Fitting an antibody to a DUF433 protein

A binder for this site on a bacterial DUF433 domain-containing protein has to solve two chemical problems at once. The largely helical surface carries aromatic rings, which suit nonpolar partners, alongside charged and polar groups, which are costly to bury unless something replaces their bonds to water.

The target sequence: MRKSRVGKHLVIDPAICHGQLTFAGTRIPVQAVLTFLKMGYSMDRLLSEWPELRREAIEEAVELAAEALLERYPPALTP

The starting antibody Fv, with its heavy and light variable domains: VH: EVQLVESGGGLIQPGGSLRLSCAASGLEISDGLMSWVRQAPGKGLEWVSVIADDVMIKYADSVKGRFTISRDNSKNTLYLQMNSLRAEDTAVYYCARQNVEFVSWGQGTLVTVSS VL: DIQMTQSPSSLSASVGDRVTITCQASQDISSYLNWYQQKPGKAPKLLIYDKSKLQTGVPSRFSGSGSGTDFTFTISSLQPEDIATYYCQQDRLFLPTFGQGTRLEIK

Folding the sequences together gives this model.
């Protein structure tokens, strides 16, 4: 499997994190960052702990997750 | 009320294996960082491992390759699988929860590695 | 790995004394430093988090200060129940580490 880009800031690289979705130019899994957001860590805390991350990249990951959720559970069709 | 209760400690020979458990109540282990911290008799605290989710797992260098942290969210239980035990692993093992604004500790379980 | 060095390793003081313990990090940890108290045979207890914030239920005689790499823990007026070992701990996301501990005794 070859390296593939997801949106502007995300990448799937077979050589990094067992091919998990990561932030481009880093070894940081998107799942990890989303997990810490769920745990209540602020954006500023995450950027402080991972200086190689950009705010825009984290915002894109959140946007893509929200889009995927809504594609999976679209509005119900009613007669 | 938050409670963390460790179990599974005991006496084991060098090279042996043990599995520690930490049963949690009053919190969901999936909602925060869960850690194992150990303390050898008469010594200071040593961080051993932390888990946030299935991909955010870290180990102290002294235990890498021998210990595995895991969790079962349906049982609200944290685990530490300890293989290839050495005399230096003798310690009280504490389970701990870290959130952004507080930390909770269990009472610890003693592991003794001796011939 | 961030090394945490406490000073002193032990100390004796009288009831009512002001007690000061210092902790130095090998690199900048901003404000992500906690202080723990551990009494013999007991699990550690968090006293101070985020360098200076007092945990709920902790007496106001305990305080913390500092920034970056140099941190100070103070007991303003030592009480008999404060006999314990005290640890600093850096609170970075992935590799927390503890200081060596400071054993506090009453004269």
């Amino acid at each position: 499997m070859r390296k593939s880009r997801v949106g502007k800031h995300l990448v799937i690289d077979p050589a990094i994190c067992h091919g998990q979705l990561t932030f481009a130019g880093t070894r940081i899994p998107v799942q990890a960052v989303l997990t810490f957001l769920k745990m209540g860590y602020s954006m500023d805390r995450l950027l402080s702990e991972w200086p190689e991350l950009r705010r825009e990249a984290i915002e894109e990951a959140v946007e893509l997750a929200a889009e995927a959720l809504l594609e999976r559970y679209p509005p119900a069709l009613t007669p | 009320e938050v409670q963390l209760v460790e179990s599974g400690g005991g006496l084991i020979q060098p090279g042996g294996s043990l599995r520690l458990s930490c049963a949690a109540s009053g919190l969901e282990i999936s909602d925060g960082l869960m850690s194992w911290v150990r303390q050898a008799p008469g010594k200071g605290l040593e961080w051993v491992s932390v888990i946030a989710d299935d991909v955010m797992i870290k180990y102290a260098d002294s235990v890498k390759g021998r210990f595995t942290i895991s969790r079962d969210n349906s049982k609200n239980t944290l685990y530490l699988q300890m293989n290839s035990l050495r005399a230096e692993d003798t310690a009280v093992y504490y389970c701990a929860r870290q959130n952004v604004e507080f930390v909770s500790w269990g009472q610890g379980t003693l592991v003794t590695v001796s011939s | 790995d961030i090394q945490m060095t406490q000073s002193p390793s032990s100390l004796s003081a009288s009831v009512g004394d002001r007690v000061t313990i210092t902790c130095q990090a090998s690199q900048d940890i901003s404000s992500y430093l906690n202080w723990y108290q551990q009494k013999p045979g007991k699990a550690p207890k968090l006293l101070i988090y985020d360098k200076s914030k007092l945990q709920t239920g902790v007496p106001s005689r305990f305080s913390g200060s500092g920034s970056g790499t140099d941190f100070t823990f103070t007991i303003s007026s030592l009480q008999p129940e404060d006999i314990a070992t005290y640890y600093c701990q850096q609170d970075r996301l992935f590799l927390p580490t503890f200081g060596q501990g400071t054993r506090l005794e009453i004269k």

Every structure and every effect on binding here came from a computational prediction, not from measurement. Residues are numbered sequentially along each chain, not by an antibody scheme.

In the starting model, heavy Leu33, Ala52 and Met56 and light Leu93 and Phe94 gathered around target Phe36. Heavy Asp53 hydrogen-bonded to target Thr35, and light Arg92 formed a salt bridge with target Glu49. Each round applied script-chosen replacements to the current lead, the best design up to that point.

Round 1 tried heavy p.Asp31Gly in CDR-H1 and ranked far lower than the start. The aspartate had only grazed target Lys38 and Met39, and the variant could not be placed reliably. Losing a negative charge near the lysine, or loosening the loop, may have mattered.

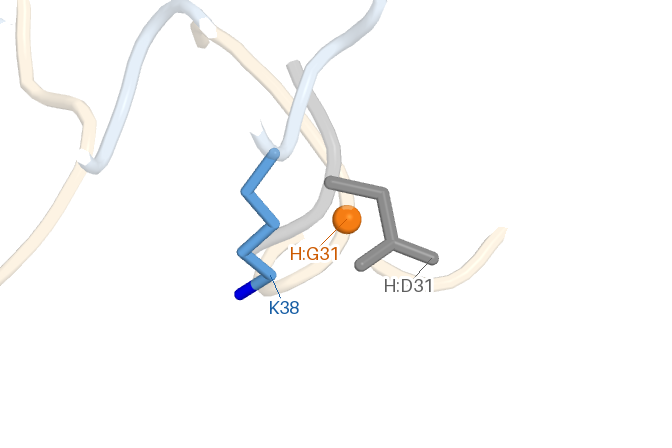
Heavy p.Asp31Gly overlaid on the earlier pose near target Lys38, with the old side chain gray, the replacement orange and the target blue. Each close-up shows one of several predicted models, with close polar atoms joined by dashes; only those that persist from model to model count as bonds in the text.

Round 2, heavy p.Leu33Tyr/p.Asp53Asn/p.Val100Pro, was also far inferior by the score. The original residues, one from each heavy CDR, had touched target Phe36, Thr35 and Tyr41, respectively. With three changes and no trustworthy pose, the cause stayed open.

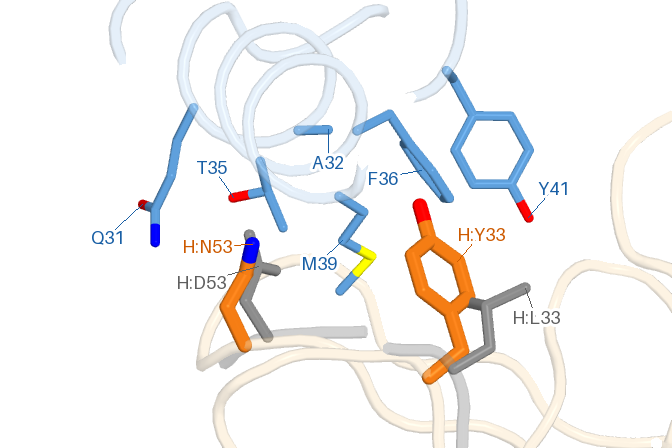
Heavy p.Leu33Tyr/p.Asp53Asn overlaid on the earlier pose, with target Thr35, Phe36 and Tyr41.

Round 3 combined heavy p.Leu33Ile/p.Asp53Leu with light p.Leu93Ile and ranked lower. Both original leucines had rested on target Phe36. The new contacts were uncertain, but isoleucine branches closer to the backbone and may have fitted less well, while leucine at heavy 53 could not offer a side-chain hydrogen bond to target Thr35.

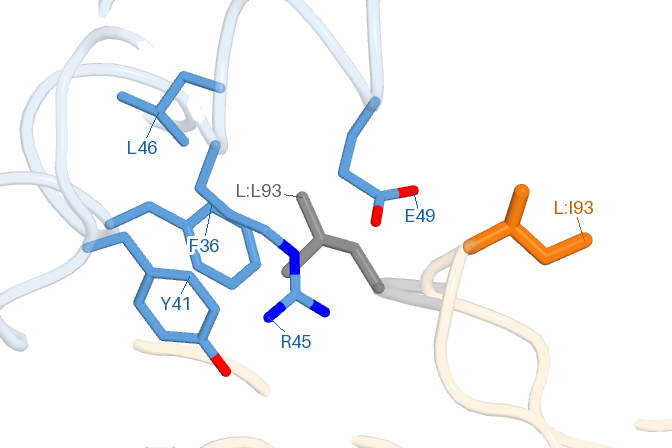
Light p.Leu93Ile overlaid on the earlier pose, with target Phe36, Tyr41 and Glu49.

In round 4, light p.Asp91Lys/p.Leu93Asn in CDR-L3 proved inferior to the start. Light Asp91 had made a backbone hydrogen bond to target Arg45, and light Leu93 had lain against target Phe36, Tyr41 and Glu49. No dependable pose emerged. A positive charge near arginine and a polar amide beside the rings were both plausible liabilities.

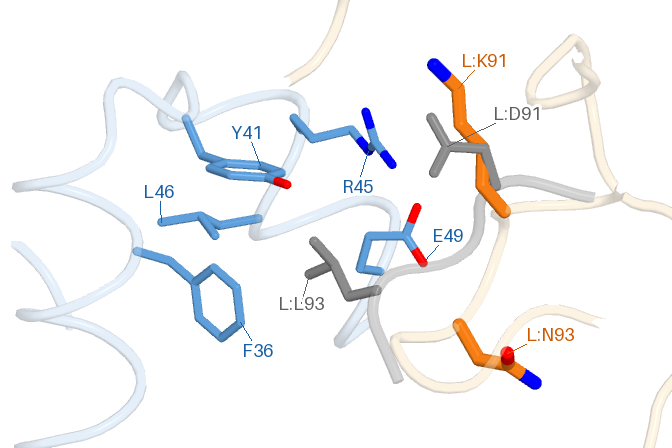
Light p.Asp91Lys/p.Leu93Asn overlaid on the earlier pose, with target Phe36, Tyr41 and Arg45.

Round 5 introduced heavy p.Met56Phe/p.Asn99Gly, which ranked higher and became the current lead. In CDR-H2, Phe56 kept methionine's contacts with target Ala32 and Phe36 and also reached target Trp50, suggesting that a broad ring suited this aromatic patch. Heavy 99 in CDR-H3 had no steady contact before or after, but glycine may have altered the loop, so neither replacement earned sole credit. Elsewhere, light Asp91 gained a salt bridge to target Arg45, and light Arg92 traded packing on target Glu49 for a hydrogen bond to target Ser48.

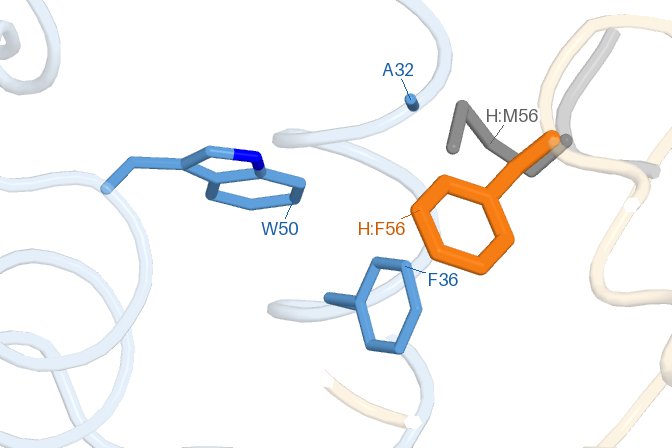
Heavy p.Met56Phe with target Ala32, Phe36 and Trp50.

Round 6 paired heavy p.Phe56Thr with light p.Leu93Tyr and fell far below the new lead. Light Leu93 had packed against target Glu49 and bonded to it through the backbone. The variant's placement was unclear, but threonine may have been too short to replace the heavy-chain ring, or tyrosine too bulky for the leucine's place.

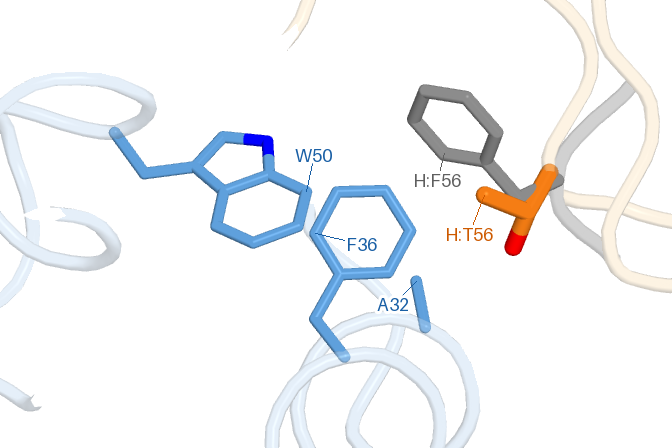
Heavy p.Phe56Thr with target Ala32, Phe36 and Trp50.

Heavy p.Phe56Gly, alone in round 7, ranked far lower. It removed the side chain that had spanned target Ala32, Phe36 and Trp50, and no convincing complex formed in the prediction. Nonpolar bulk here was probably important.

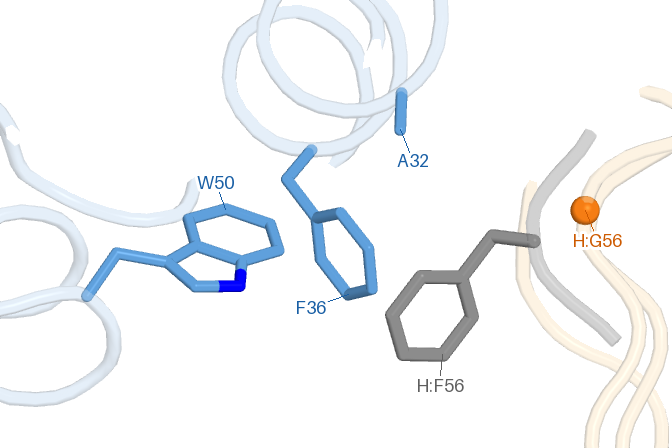
Heavy p.Phe56Gly overlaid on the earlier pose, with target Ala32, Phe36 and Trp50.

Round 8, heavy p.Gly99Ile, was far inferior by the score. Glycine had made no steady target contact and the variant had no reliable pose, so contacts did not explain the drop. Perhaps CDR-H3 could not accommodate a branched side chain there.

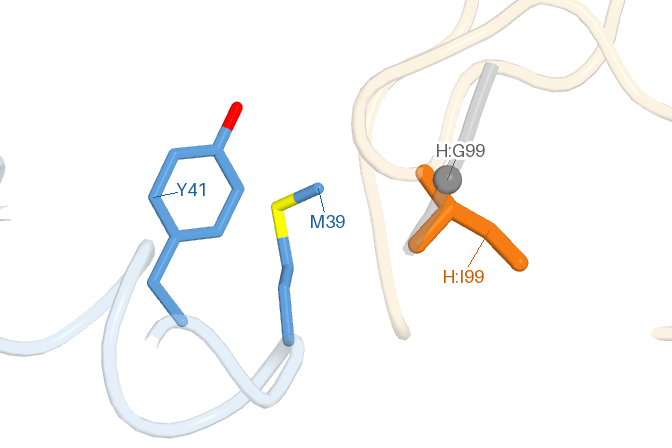
Heavy p.Gly99Ile with target Met39 and Tyr41.

Round 9 brought heavy p.Gly32Met/p.Val55Gln together with light p.Phe94Tyr and ranked far lower. Heavy Gly32 had brushed target Met39, heavy Val55 had nestled among target Gln20, Pro29, Gln31 and Ala32, and light Phe94 had met target Phe36, Tyr41, Glu49 and Trp50. All three side chains grew, so crowding was possible, though the pose was too uncertain to tell.

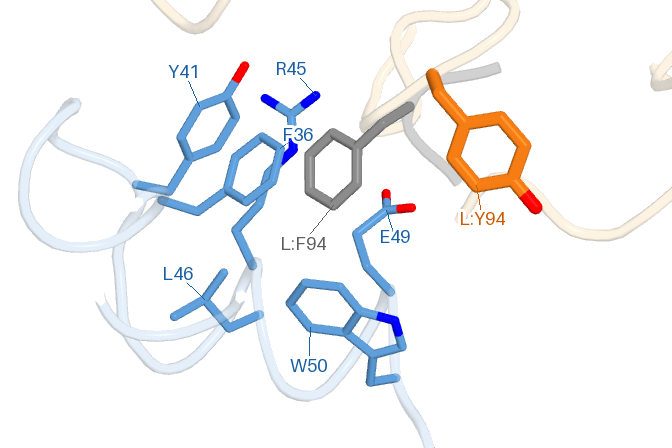
Light p.Phe94Tyr with target Phe36, Tyr41, Glu49 and Trp50.

With heavy p.Leu33Phe, round 10 landed far below the current lead. Leucine had fitted against target Phe36, Met39 and Tyr41, whereas the variant found no dependable placement. A larger, rigid ring may not have fitted, even among aromatic neighbors.

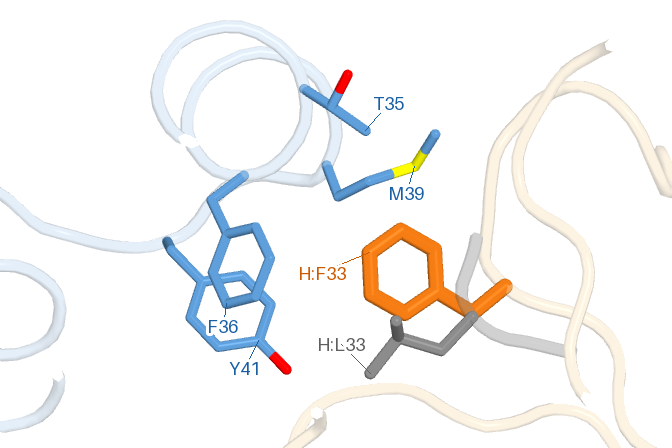
Heavy p.Leu33Phe with target Thr35, Phe36, Met39 and Tyr41.

Round 11, heavy p.Val55Thr, ranked about level and was not kept. The similarly shaped threonine still packed on target Pro29 and Gln31 and added a hydrogen bond to the backbone of target Ala32. Packing on target Gln20 and Ala32 disappeared, as did a backbone bond from heavy Ser30 to target Lys38. The gain and losses may have cancelled.

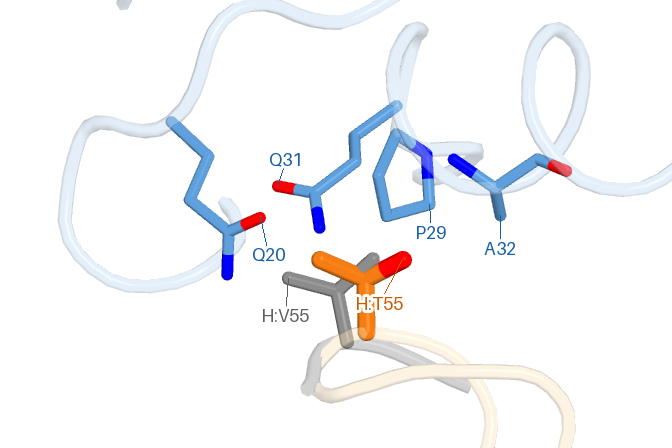
Heavy p.Val55Thr with target Gln20, Pro29, Gln31 and Ala32.

Round 12 tried heavy p.Val100Pro, which was superior by the score and was carried forward. Like valine, proline lay against target Gly40 and Tyr41. Light Phe94 picked up target Arg45, while heavy Leu33 lost target Met39. These shifts explained little, but proline's constrained backbone may have steadied CDR-H3. Its poor showing in round 2 presumably reflected the accompanying replacements or the earlier background.

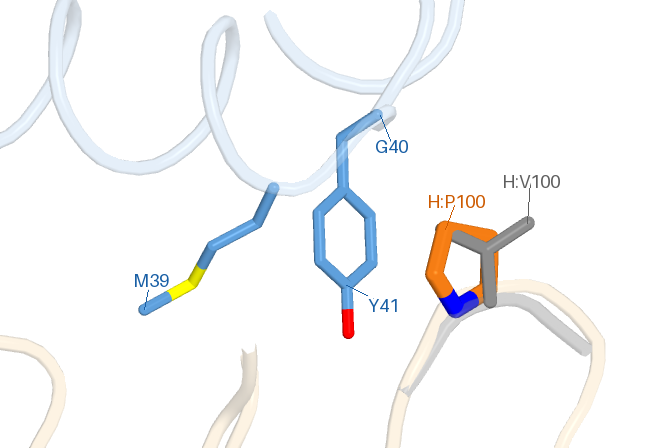
Heavy p.Val100Pro with target Met39, Gly40 and Tyr41.

In round 13, heavy p.Ser30Lys/p.Asp54Ser with light p.Phe94Lys ranked higher and took over as the current lead. Heavy Ser54 hydrogen-bonded to target Gln31, which aspartate had scarcely reached. Heavy Lys30 made a backbone hydrogen bond to target Lys38, although this brought like charges close. Light Lys94 gave up the ring's broad packing and merely skimmed target Glu49, while light Leu93 regained target Phe36 and Tyr41 and light Tyr32 gained target Ser48. That repacking may have compensated, but no replacement was tested alone.

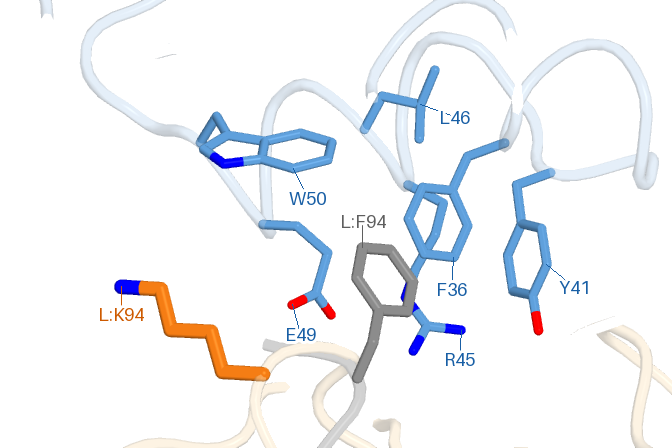
Light p.Phe94Lys with target Phe36, Tyr41, Glu49 and Trp50.

Light p.Asp91Ser, in round 14, was inferior by the score. The backbone hydrogen bond to target Arg45 survived and light Lys94 reached target Trp50, but light Leu93 lost its packing on that arginine. Aspartate's negative charge may have helped position the arginine.

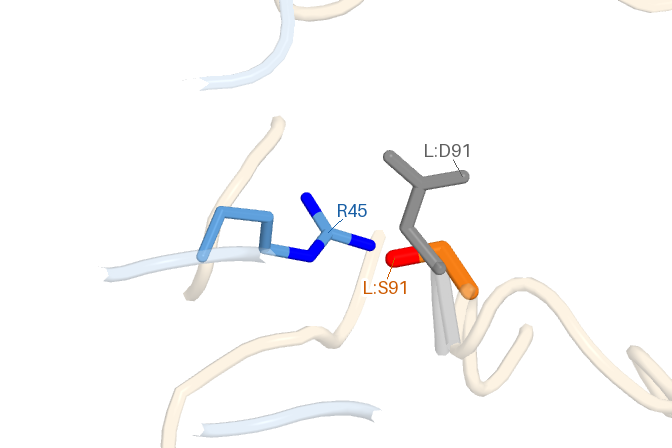
Light p.Asp91Ser with target Arg45.

Round 15 joined heavy p.Pro100Tyr to light p.Leu93Phe and ranked far lower. Where proline had packed on target Gly40 and Tyr41, tyrosine only grazed target Met39 and Gly40. Light Phe93 kept the backbone bond to target Glu49 but lost leucine's packing on target Phe36, Tyr41, Arg45 and Glu49. Both rings seemed too large to settle in.

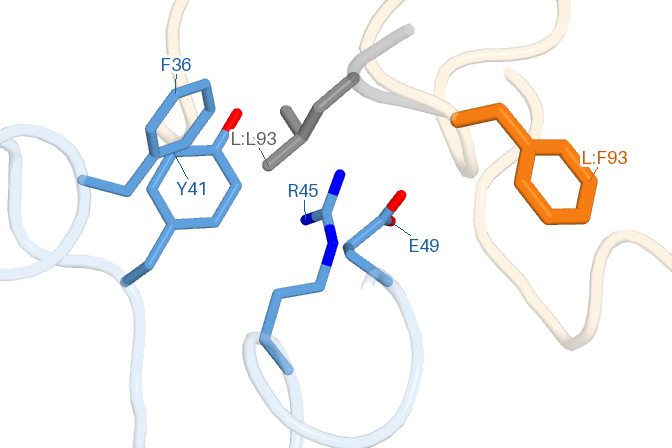
Light p.Leu93Phe with target Phe36, Tyr41, Arg45 and Glu49.

Round 16, heavy p.Gly32Arg/p.Val55His, came out far inferior. Glycine had sat at the edge of target Met39, and valine against target Pro29, Gln31 and Ala32. The new contacts could not be established, but as in round 9, these positions may have lacked room for larger residues.

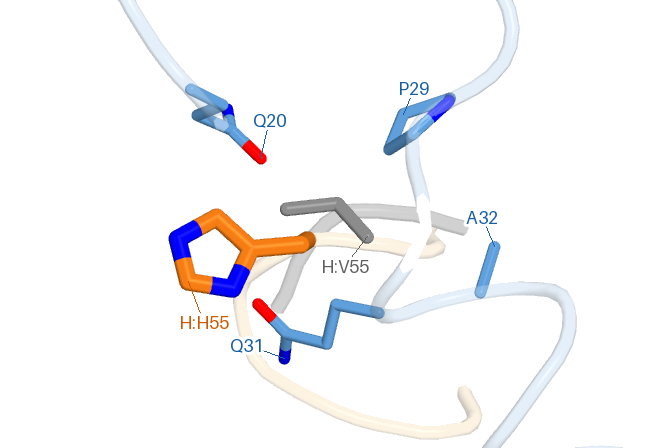
Heavy p.Val55His overlaid on the earlier pose, with target Pro29, Gln31 and Ala32.

Round 17 combined heavy p.Gly32Trp/p.Gly99Val with light p.Asp91Glu and ranked far lower. The glycines had lightly touched target Met39 and Tyr41, and the aspartate's backbone had bonded to target Arg45. Glutamate preserved the charge, making bulk at the glycines a reasonable suspect, but its extra length could also have mattered, and no credible pose emerged.

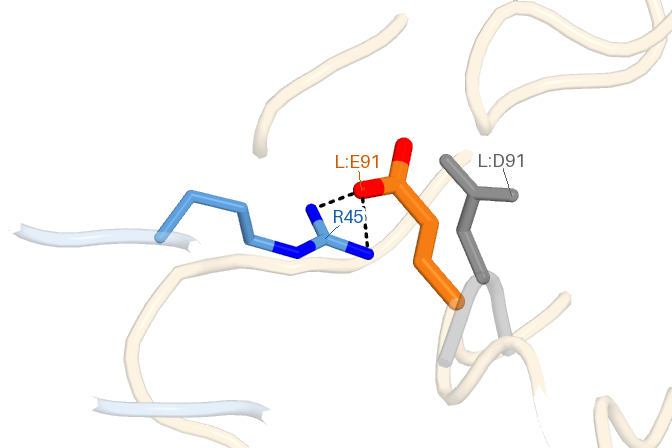
Light p.Asp91Glu with target Arg45.

The round 13 design was the best overall, ranking far higher than the start with a confidently predicted interface. It carried heavy p.Ser30Lys/p.Asp54Ser/p.Met56Phe/p.Asn99Gly/p.Val100Pro and light p.Phe94Lys.

Its sequence: VH: EVQLVESGGGLIQPGGSLRLSCAASGLEIKDGLMSWVRQAPGKGLEWVSVIADSVFIKYADSVKGRFTISRDNSKNTLYLQMNSLRAEDTAVYYCARQGPEFVSWGQGTLVTVSS VL: DIQMTQSPSSLSASVGDRVTITCQASQDISSYLNWYQQKPGKAPKLLIYDKSKLQTGVPSRFSGSGSGTDFTFTISSLQPEDIATYYCQQDRLKLPTFGQGTRLEIK

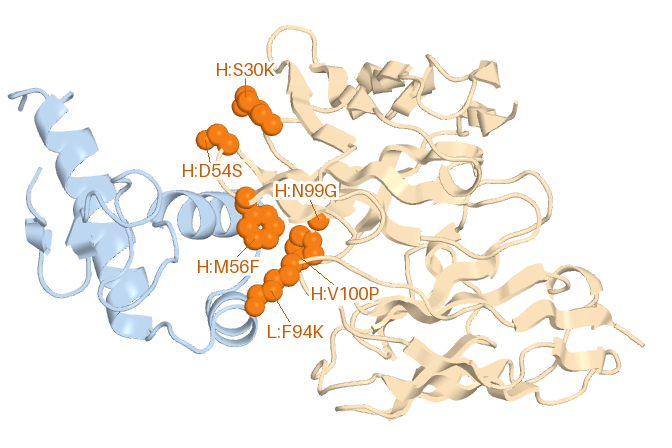
The final complex, with the target pale blue, the binder pale orange and side chains that differ from the start as orange spheres.

The predictions favored a closely fitted nonpolar core over target Phe36, Tyr41 and Trp50: an aromatic ring at heavy 56, leucines at heavy 33 and light 93, and proline at heavy 100, with heavy Ala52 alongside. Around it, the favored design paired heavy Asp31 with target Lys38, heavy Asp53 with target Thr35, heavy Ser54 with target Gln31, light Asp91 with target Arg45, and light Arg92 with target Ser48 and Glu49. Heavy 55 accepted a compact valine or threonine.

The predictions disfavored stripping the ring from heavy 56, removing the acids at heavy 31 or light 91, and putting a ring at heavy 33 or a branched side chain in place of heavy Gly99. Bulk at heavy 32 or 55 and rings at light 93 also looked worth avoiding, though those were tried only in combination.